# Shaping a minibinder against MlaB

A tryptophan on a helix marks one side of the binding site on the ABC-type transporter Mla MlaB component from Celerinatantimonas. Beside it runs a helix rich in small side chains, and beyond that lies a patch of leucine, tyrosine and phenylalanine. The starting design, a 93-residue minibinder, laid its β-sheet across this surface.

Target sequence: MANGSFARIDDQVLGFTGCWTMATVRELWEQLSTESFNCADLEKIEQIDSAGLAAIITALLSGHDSEEINLRHCPESIKPLVTLYGFEPYLIHSSETGLTAE

Starting binder: SKRRYFFVLIEYEEDGKEKRYAIFIEKTDDKIKASVQVEIDGKPFKLKLEIDKNGNVTIVYADPDLSEETIKTVLDILAAALKNDSPSIYVKN

Predicted starting complex, target first:
Amino acid sequence: MANGSFARIDDQVLGFTGCWTMATVRELWEQLSTESFNCADLEKIEQIDSAGLAAIITALLSGHDSEEINLRHCPESIKPLVTLYGFEPYLIHSSETGLTAE
Amino acid sequence: SKRRYFFVLIEYEEDGKEKRYAIFIEKTDDKIKASVQVEIDGKPFKLKLEIDKNGNVTIVYADPDLSEETIKTVLDILAAALKNDSPSIYVKN
Repeated sequence: MANGSFARIDDQVLGFTGCWTMATVRELWEQLSTESFNCADLEKIEQIDSAGLAAIITALLSGHDSEEINLRHCPESIKPLVTLYGFEPYLIHSSETGLTAE
Repeated sequence: SKRRYFFVLIEYEEDGKEKRYAIFIEKTDDKIKASVQVEIDGKPFKLKLEIDKNGNVTIVYADPDLSEETIKTVLDILAAALKNDSPSIYVKN
């Protein structure tokens, strides 16, 4: 069973690694919920589902104004879930990829 | 306006079927928005609900074939979650 993890990679940036699913989130949430950050780097995610995304986004929004958060390197496979949860604007705002309509 | 966010994750087996609920909740002063993915034996169904301050429920979106029983279960989970106003994770016995 693949484990998930996270680590601080910059003052306000946490990097997320491995498996962030219903099976792993219970253990990971207790640690994650104590962190303050406004950017989640998802480049090293190996597996993620609606449960993992819900936990990461909730941690991002804990104690912070929602307009200052962003998701970096979001896998294409979960972008529909980001939209379901209502955070597509934060994805677009954070991307700076040149994909936004201007 | 002030917004609060939390989630509820529930997994249990009933009648030989594995059911998973991932509910993301946005709460403001005048309404609650719940974005829900339900998985029944791995098959996902999406549901979006709004509940106003009087308790009136609006189904904003529901995938076809979601049963009334499943929607009622989501509403019961929401009612319990709103009493605690904090994330909760329950994996079945």

All structures and effects described here came from computation, and none from experiment. Each step made one or more swaps in the reference, meaning the best design up to that point, and was judged against it.

## The middle of the sheet and its rim

Swapping binder Phe24 to Tyr was computed to be strongly unfavorable. On strand 2, the phenylalanine had rested against target Ile57, Tyr85 and Phe87. Tyrosine kept the aromatic neighbors but lost Ile57, probably because its hydroxyl was hard to accommodate in such a greasy spot.

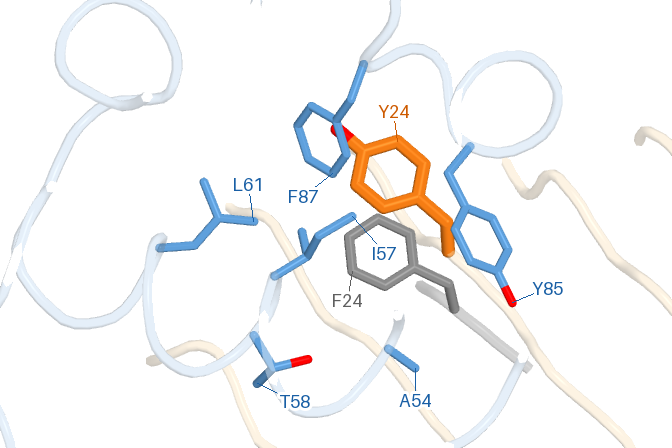
Binder Phe24 to Tyr near target Ile57, Tyr85 and Phe87, with the old side chain gray, the new one orange and target residues blue. Dashes in these pictures mark polar contacts in a single prediction; the text goes by what most predictions agree on, which may be fewer bonds.

Binder Tyr90 to Glu, on strand 6, was predicted to be neutral and was not kept. Both side chains only grazed target Arg26, and the new negative charge formed no salt bridge with it.

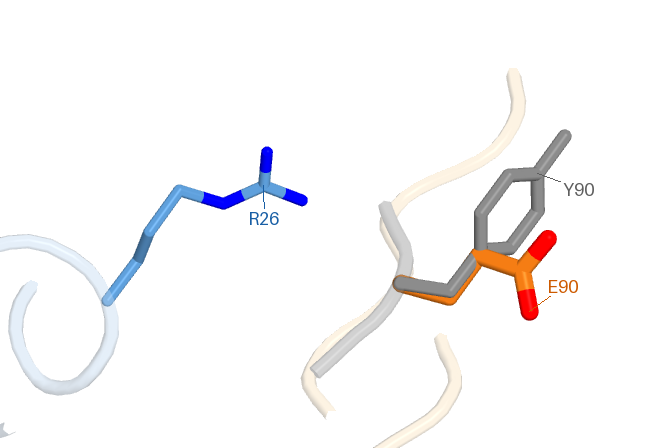
Binder Tyr90 to Glu beside target Arg26.

The next step, binder Ala22 to Gln on strand 2, was inferior by the score. Alanine had fitted against target Ser50, whereas glutamine hydrogen-bonded to it. That bond apparently did not repay the cost of putting a longer, polar side chain where a methyl had sufficed.

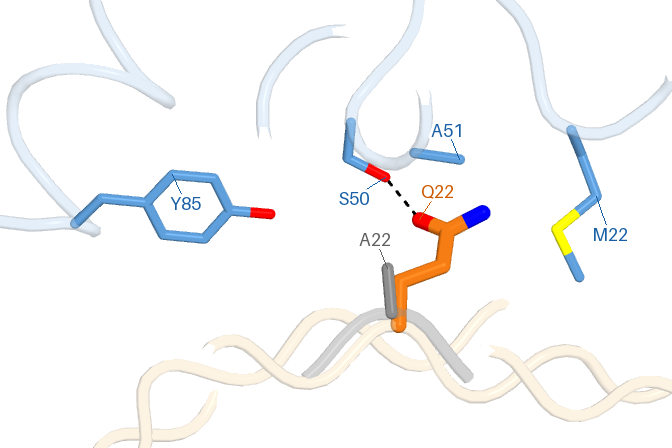
Binder Ala22 to Gln with target Met22, Ser50, Ala51 and Tyr85.

Combining binder Ala22 to Gln with Ser35 to Leu was predicted to be severely deleterious. Ser35, on strand 3, had touched target Tyr85 and hydrogen-bonded to the backbone of target Leu84. The variant could not be placed reliably on the target. Since it fared worse than Gln22 alone, leucine probably added to the trouble, perhaps through crowding.

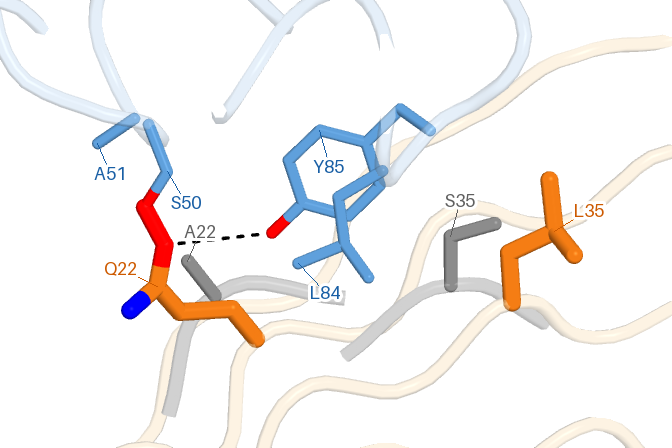
Binder Ala22 to Gln and Ser35 to Leu with target Ser50, Ala51, Leu84 and Tyr85.

Binder Ser35 to Gly with Val36 to Ala was computed to be favorable, and this became the reference. Gly35 only brushed target Leu84 and Tyr85, and position 36 remained at the fringe of Leu84. The hydrogen bonds from binder Ser35 and Lys48 to that leucine's backbone disappeared, so the contacts did not explain the gain. A slimmer strand 3 may have let the sheet settle more comfortably.

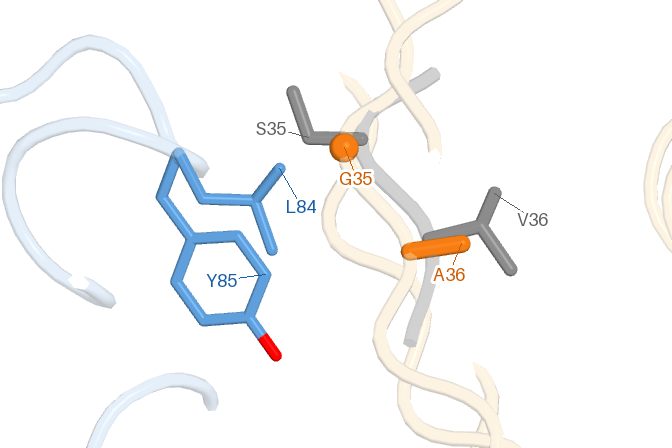
Binder Ser35 to Gly and Val36 to Ala beside target Leu84 and Tyr85.

## Strand 1 and the flanking contacts

Changing binder Tyr5 to Leu was far inferior by the score. Leucine still met target Leu61 from strand 1, but binder Ala22 came away from target Ser50, and binder Phe24 from target Ile57. The tyrosine may therefore have helped to seat the neighboring strand.

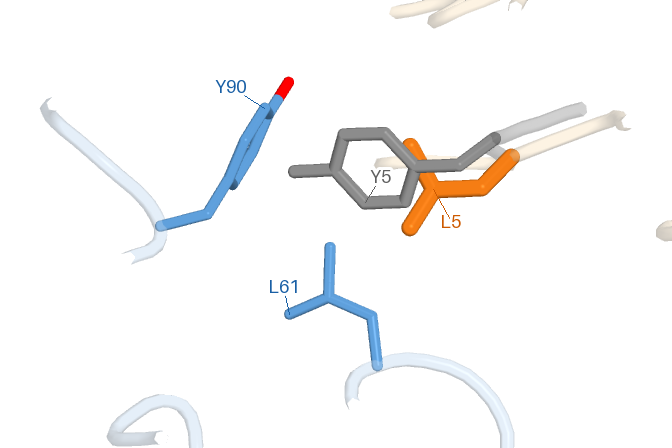
Binder Tyr5 to Leu near target Leu61 and the target's own Tyr90.

Binder Lys48 to Glu together with Pro87 to Asp was computed to be highly unfavorable. Lys48, on strand 4, had skimmed target Thr83, Leu84 and Gly86, while the loop proline lay against target Trp29. No dependable arrangement of the complex emerged afterward. Aspartate is a poor substitute for proline against an aromatic ring, but neither swap could be blamed separately.

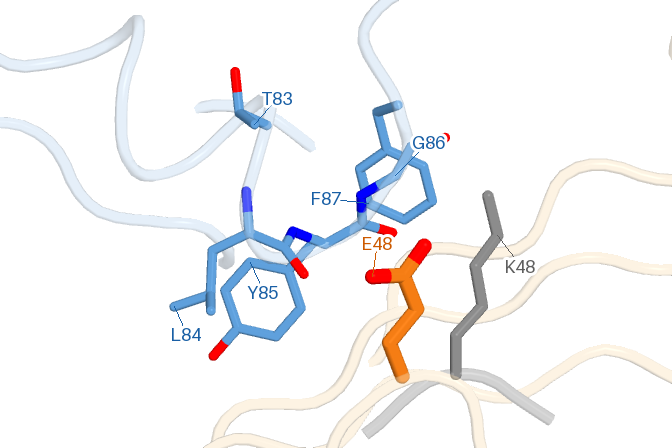
Binder Lys48 to Glu along target Thr83 through Phe87.

Shortening binder Ile89 to Val was predicted to be neutral, and the reference stood. Either residue reached target Arg26 from the loop, and binder Phe24 picked up target Thr58. The extra carbon of isoleucine seemed dispensable.

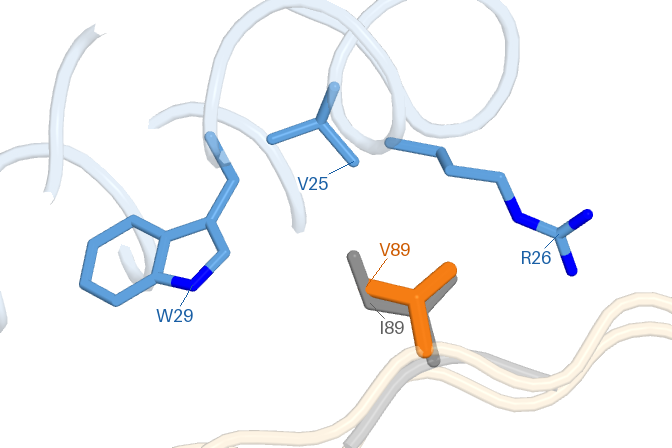
Binder Ile89 to Val with target Val25, Arg26 and Trp29.

Binder Tyr5 to Gln plus Phe7 to Met, both on strand 1, was predicted to be strongly deleterious. Glutamine still touched target Leu61. Phe7 had spanned target Trp29, Ala54, Ala55 and Thr58, but methionine retained only the alanines. Binder Pro87 also left Trp29, and binder Glu39 approached the similarly charged target Asp49. Lost aromatic packing was a plausible cause, though the swaps were not tested apart.

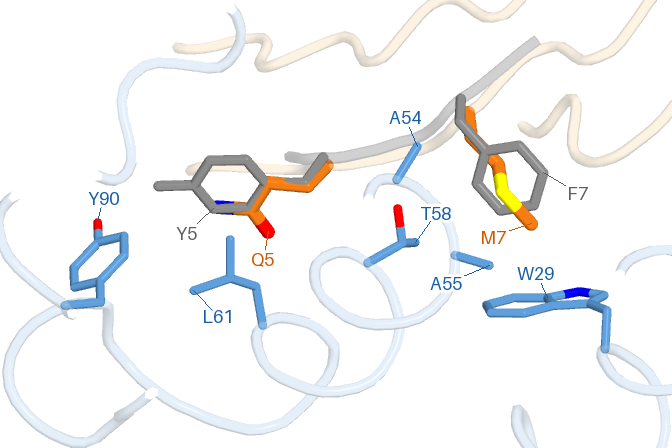
Binder Tyr5 to Gln and Phe7 to Met with target Trp29, Ala54, Ala55, Thr58 and Leu61.

Farther along strand 1, binder Glu11 to Asp was computed to be unfavorable. Packing against target Met22 gave way to a salt bridge with target Arg26, and the binder shifted. Its Leu9 moved from target Met22 and Ala51 to Arg26, and its Ala22 from target Ser50 to Ala51. The new charge pair seemingly came at the price of a better overall fit.

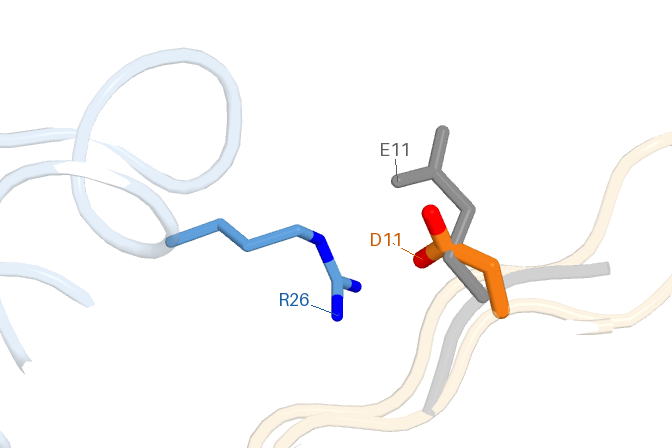
Binder Glu11 to Asp beside target Arg26, with the old binder overlaid on the new pose.

## Around target Tyr85 and Phe87

Binder Phe24 to Leu was superior by the score and was carried forward. Leucine kept target Ile57, Tyr85 and Phe87 and added Ala54, while binder Glu26, Lys33 and Lys48 gathered against target Phe87. Together with the tyrosine result, this suggested a pocket suited to a compact, wholly nonpolar side chain.

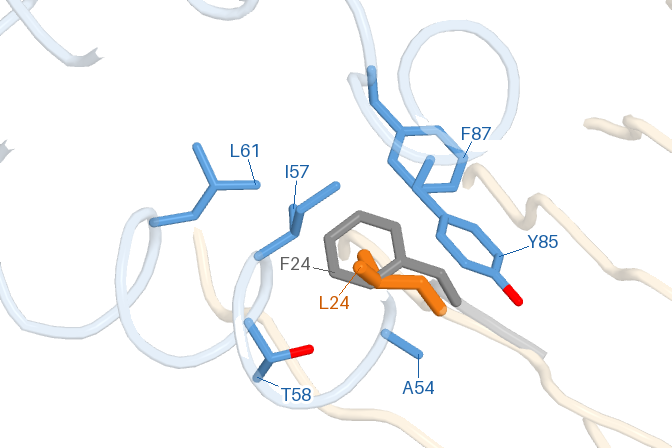
Binder Phe24 to Leu among target Ala54, Ile57, Tyr85 and Phe87.

Reverting binder Ala36 to Val was predicted to be deleterious, so alanine stayed. Both made only glancing contact with target Leu84 and Tyr85, yet with valine, binder Glu26, Lys33 and Lys48 all left target Phe87. This step isolated part of the earlier double swap: alanine mattered in its own right here, presumably through the way strand 3 sat in the fold.

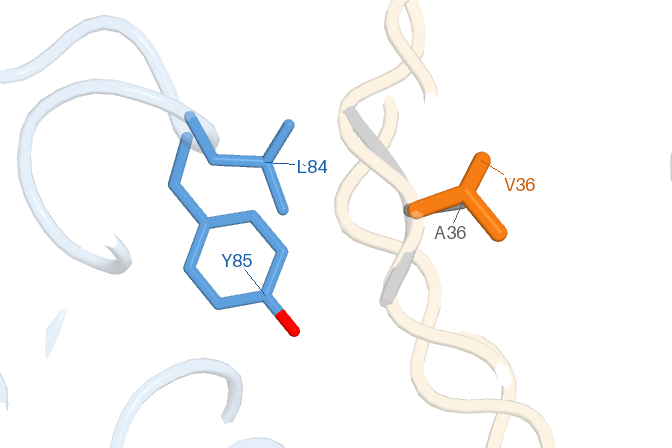
Binder Ala36 to Val near target Leu84 and Tyr85.

Binder Lys48 to Arg was about level by the score and was not adopted. Arginine left target Phe87 to lie against target Leu84 and hydrogen-bond to its backbone. Binder Leu24, Glu26 and Lys33 lost Phe87 too, so the gains and losses may have cancelled.

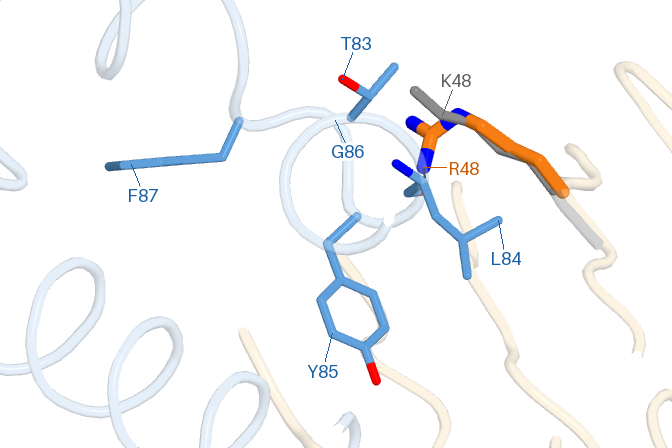
Binder Lys48 to Arg with target Leu84, Gly86 and Phe87.

On strand 3, binder Gln37 to His was predicted to be beneficial and joined the reference. Histidine preserved the packing against target Ser50 and Leu81 and added a hydrogen bond to Ser50, although binder Lys46 lost target Pro80. Unlike Gln22 earlier, it gained this bond without giving up its own packing, which may explain the different outcome.

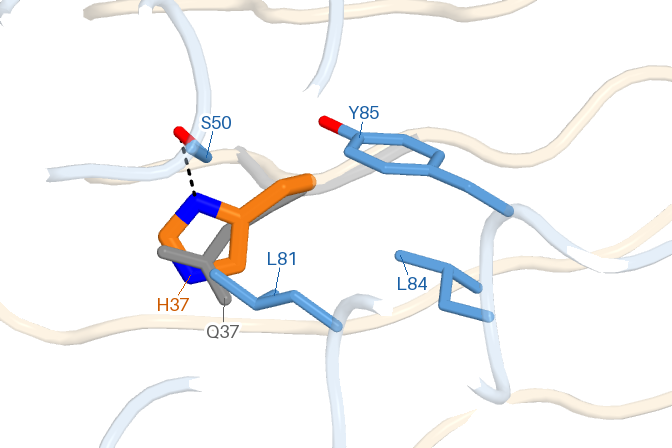
Binder Gln37 to His with target Ser50, Leu81, Leu84 and Tyr85.

## The two flanks, at target Trp29 and Leu84

Binder Phe7 to Ser with Leu78 to Ile was inferior by the score. Serine hydrogen-bonded to target Thr58 and the backbone of target Ala54, but no longer reached Trp29 or Ala55. The salt bridge from binder Arg3 to target Glu88 also broke. Position 78, in the binder's helix, had no lasting target contact either way. The missing ring was thus the likelier cause, though an effect of Ile78 on the fold could not be excluded.

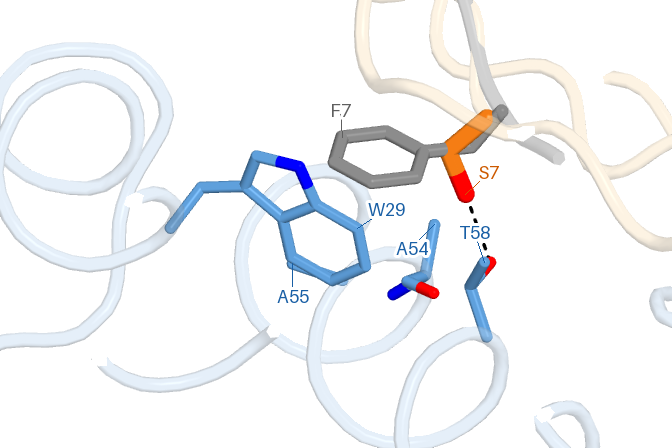
Binder Phe7 to Ser with target Trp29, Ala54, Ala55 and Thr58.

The pair of binder swaps Phe6 to His and Leu9 to Phe was computed to be unfavorable. Position 6 hardly met target Thr58 before or after. Phe9 kept target Met22 but exchanged Ala51 for Val25 and Arg26. The binder moved, breaking its Arg3 and Arg20 salt bridges to target Glu88 and Asp49 and drawing its Ala22 off target Ser50. The bulkier ring may have forced this shift, but His6 could have contributed.

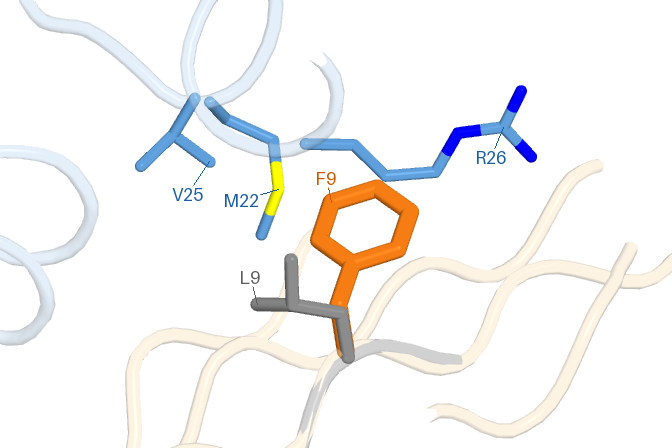
Binder Leu9 to Phe with target Met22, Val25 and Arg26, the old binder overlaid on the new pose.

Binder Lys48 to Arg, now alongside His37, was predicted to be neutral, and lysine remained. Lysine had touched target Phe87 and hydrogen-bonded to the backbone of target Gly86, whereas arginine bonded to that of Leu84. Binder Glu26 and Lys33 left Phe87 and binder Arg3 lost its salt bridge, suggesting that these rim contacts could be traded.

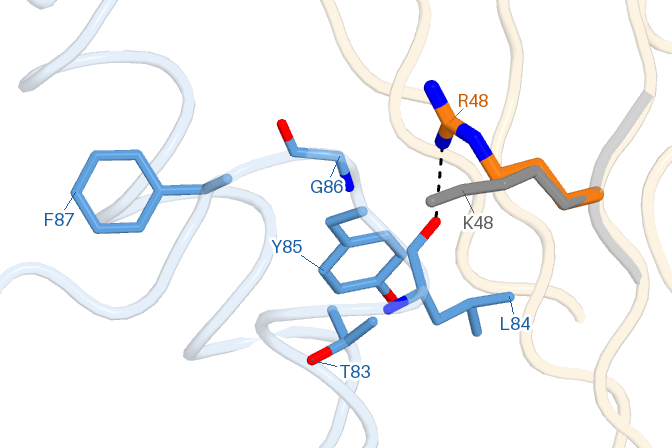
Binder Lys48 to Arg beside target Thr83 through Phe87.

Binder Ile89 to Val with Val91 to Phe was roughly equal by the score and was set aside. Position 89 stayed against target Trp29. On strand 6, Phe91 reached target Val25 and Arg26, where valine had made no consistent contact, but the added packing brought no clear benefit.

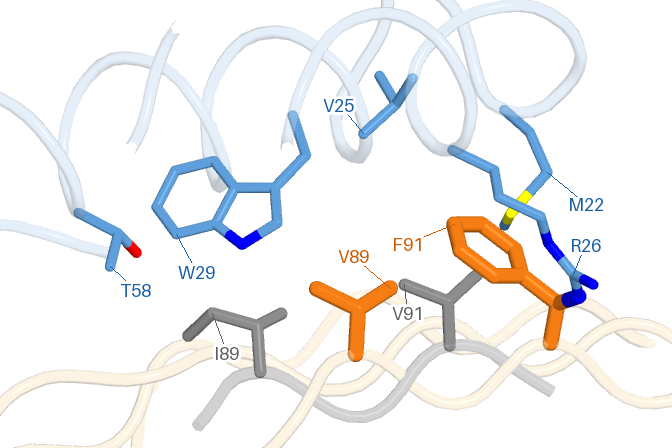
Binder Ile89 to Val and Val91 to Phe with target Val25, Arg26 and Trp29.

## The interface as a whole

The best design carried Phe24 to Leu, Ser35 to Gly, Val36 to Ala and Gln37 to His. It was far superior to the start by the score, and its interface was predicted with confidence.

Final binder: SKRRYFFVLIEYEEDGKEKRYAILIEKTDDKIKAGAHVEIDGKPFKLKLEIDKNGNVTIVYADPDLSEETIKTVLDILAAALKNDSPSIYVKN

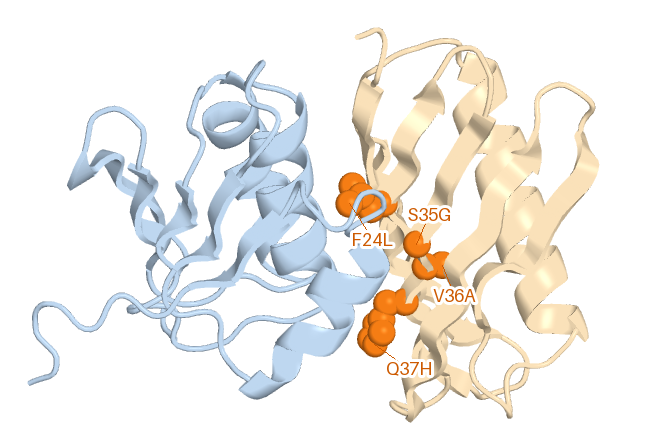
The final complex, with the target pale blue, the binder pale orange and side chains that differ from the start as orange spheres.

The predictions favored a nonpolar center with closely matched side chains: binder Phe7 across target Trp29, Ala54, Ala55 and Thr58, binder Tyr5 on target Leu61, binder Leu9 on target Met22 and Ala51, and binder Leu24 among target Ile57, Tyr85 and Phe87. They also favored small residues at binder positions 22, 35 and 36, although Gly35 was never tested alone, and a histidine at 37 that both packed against and hydrogen-bonded to target Ser50.

At the rim, binder Arg3 and Arg20 paired with target Glu88 and Asp49. Binder position 48 accepted lysine or arginine, and positions 89 to 91 tolerated the swaps tried. The predictions disfavored designs that added bulk or polarity at binder positions 22 and 24, gave up the rings at 5 and 7, or gained a polar bond at the expense of central packing.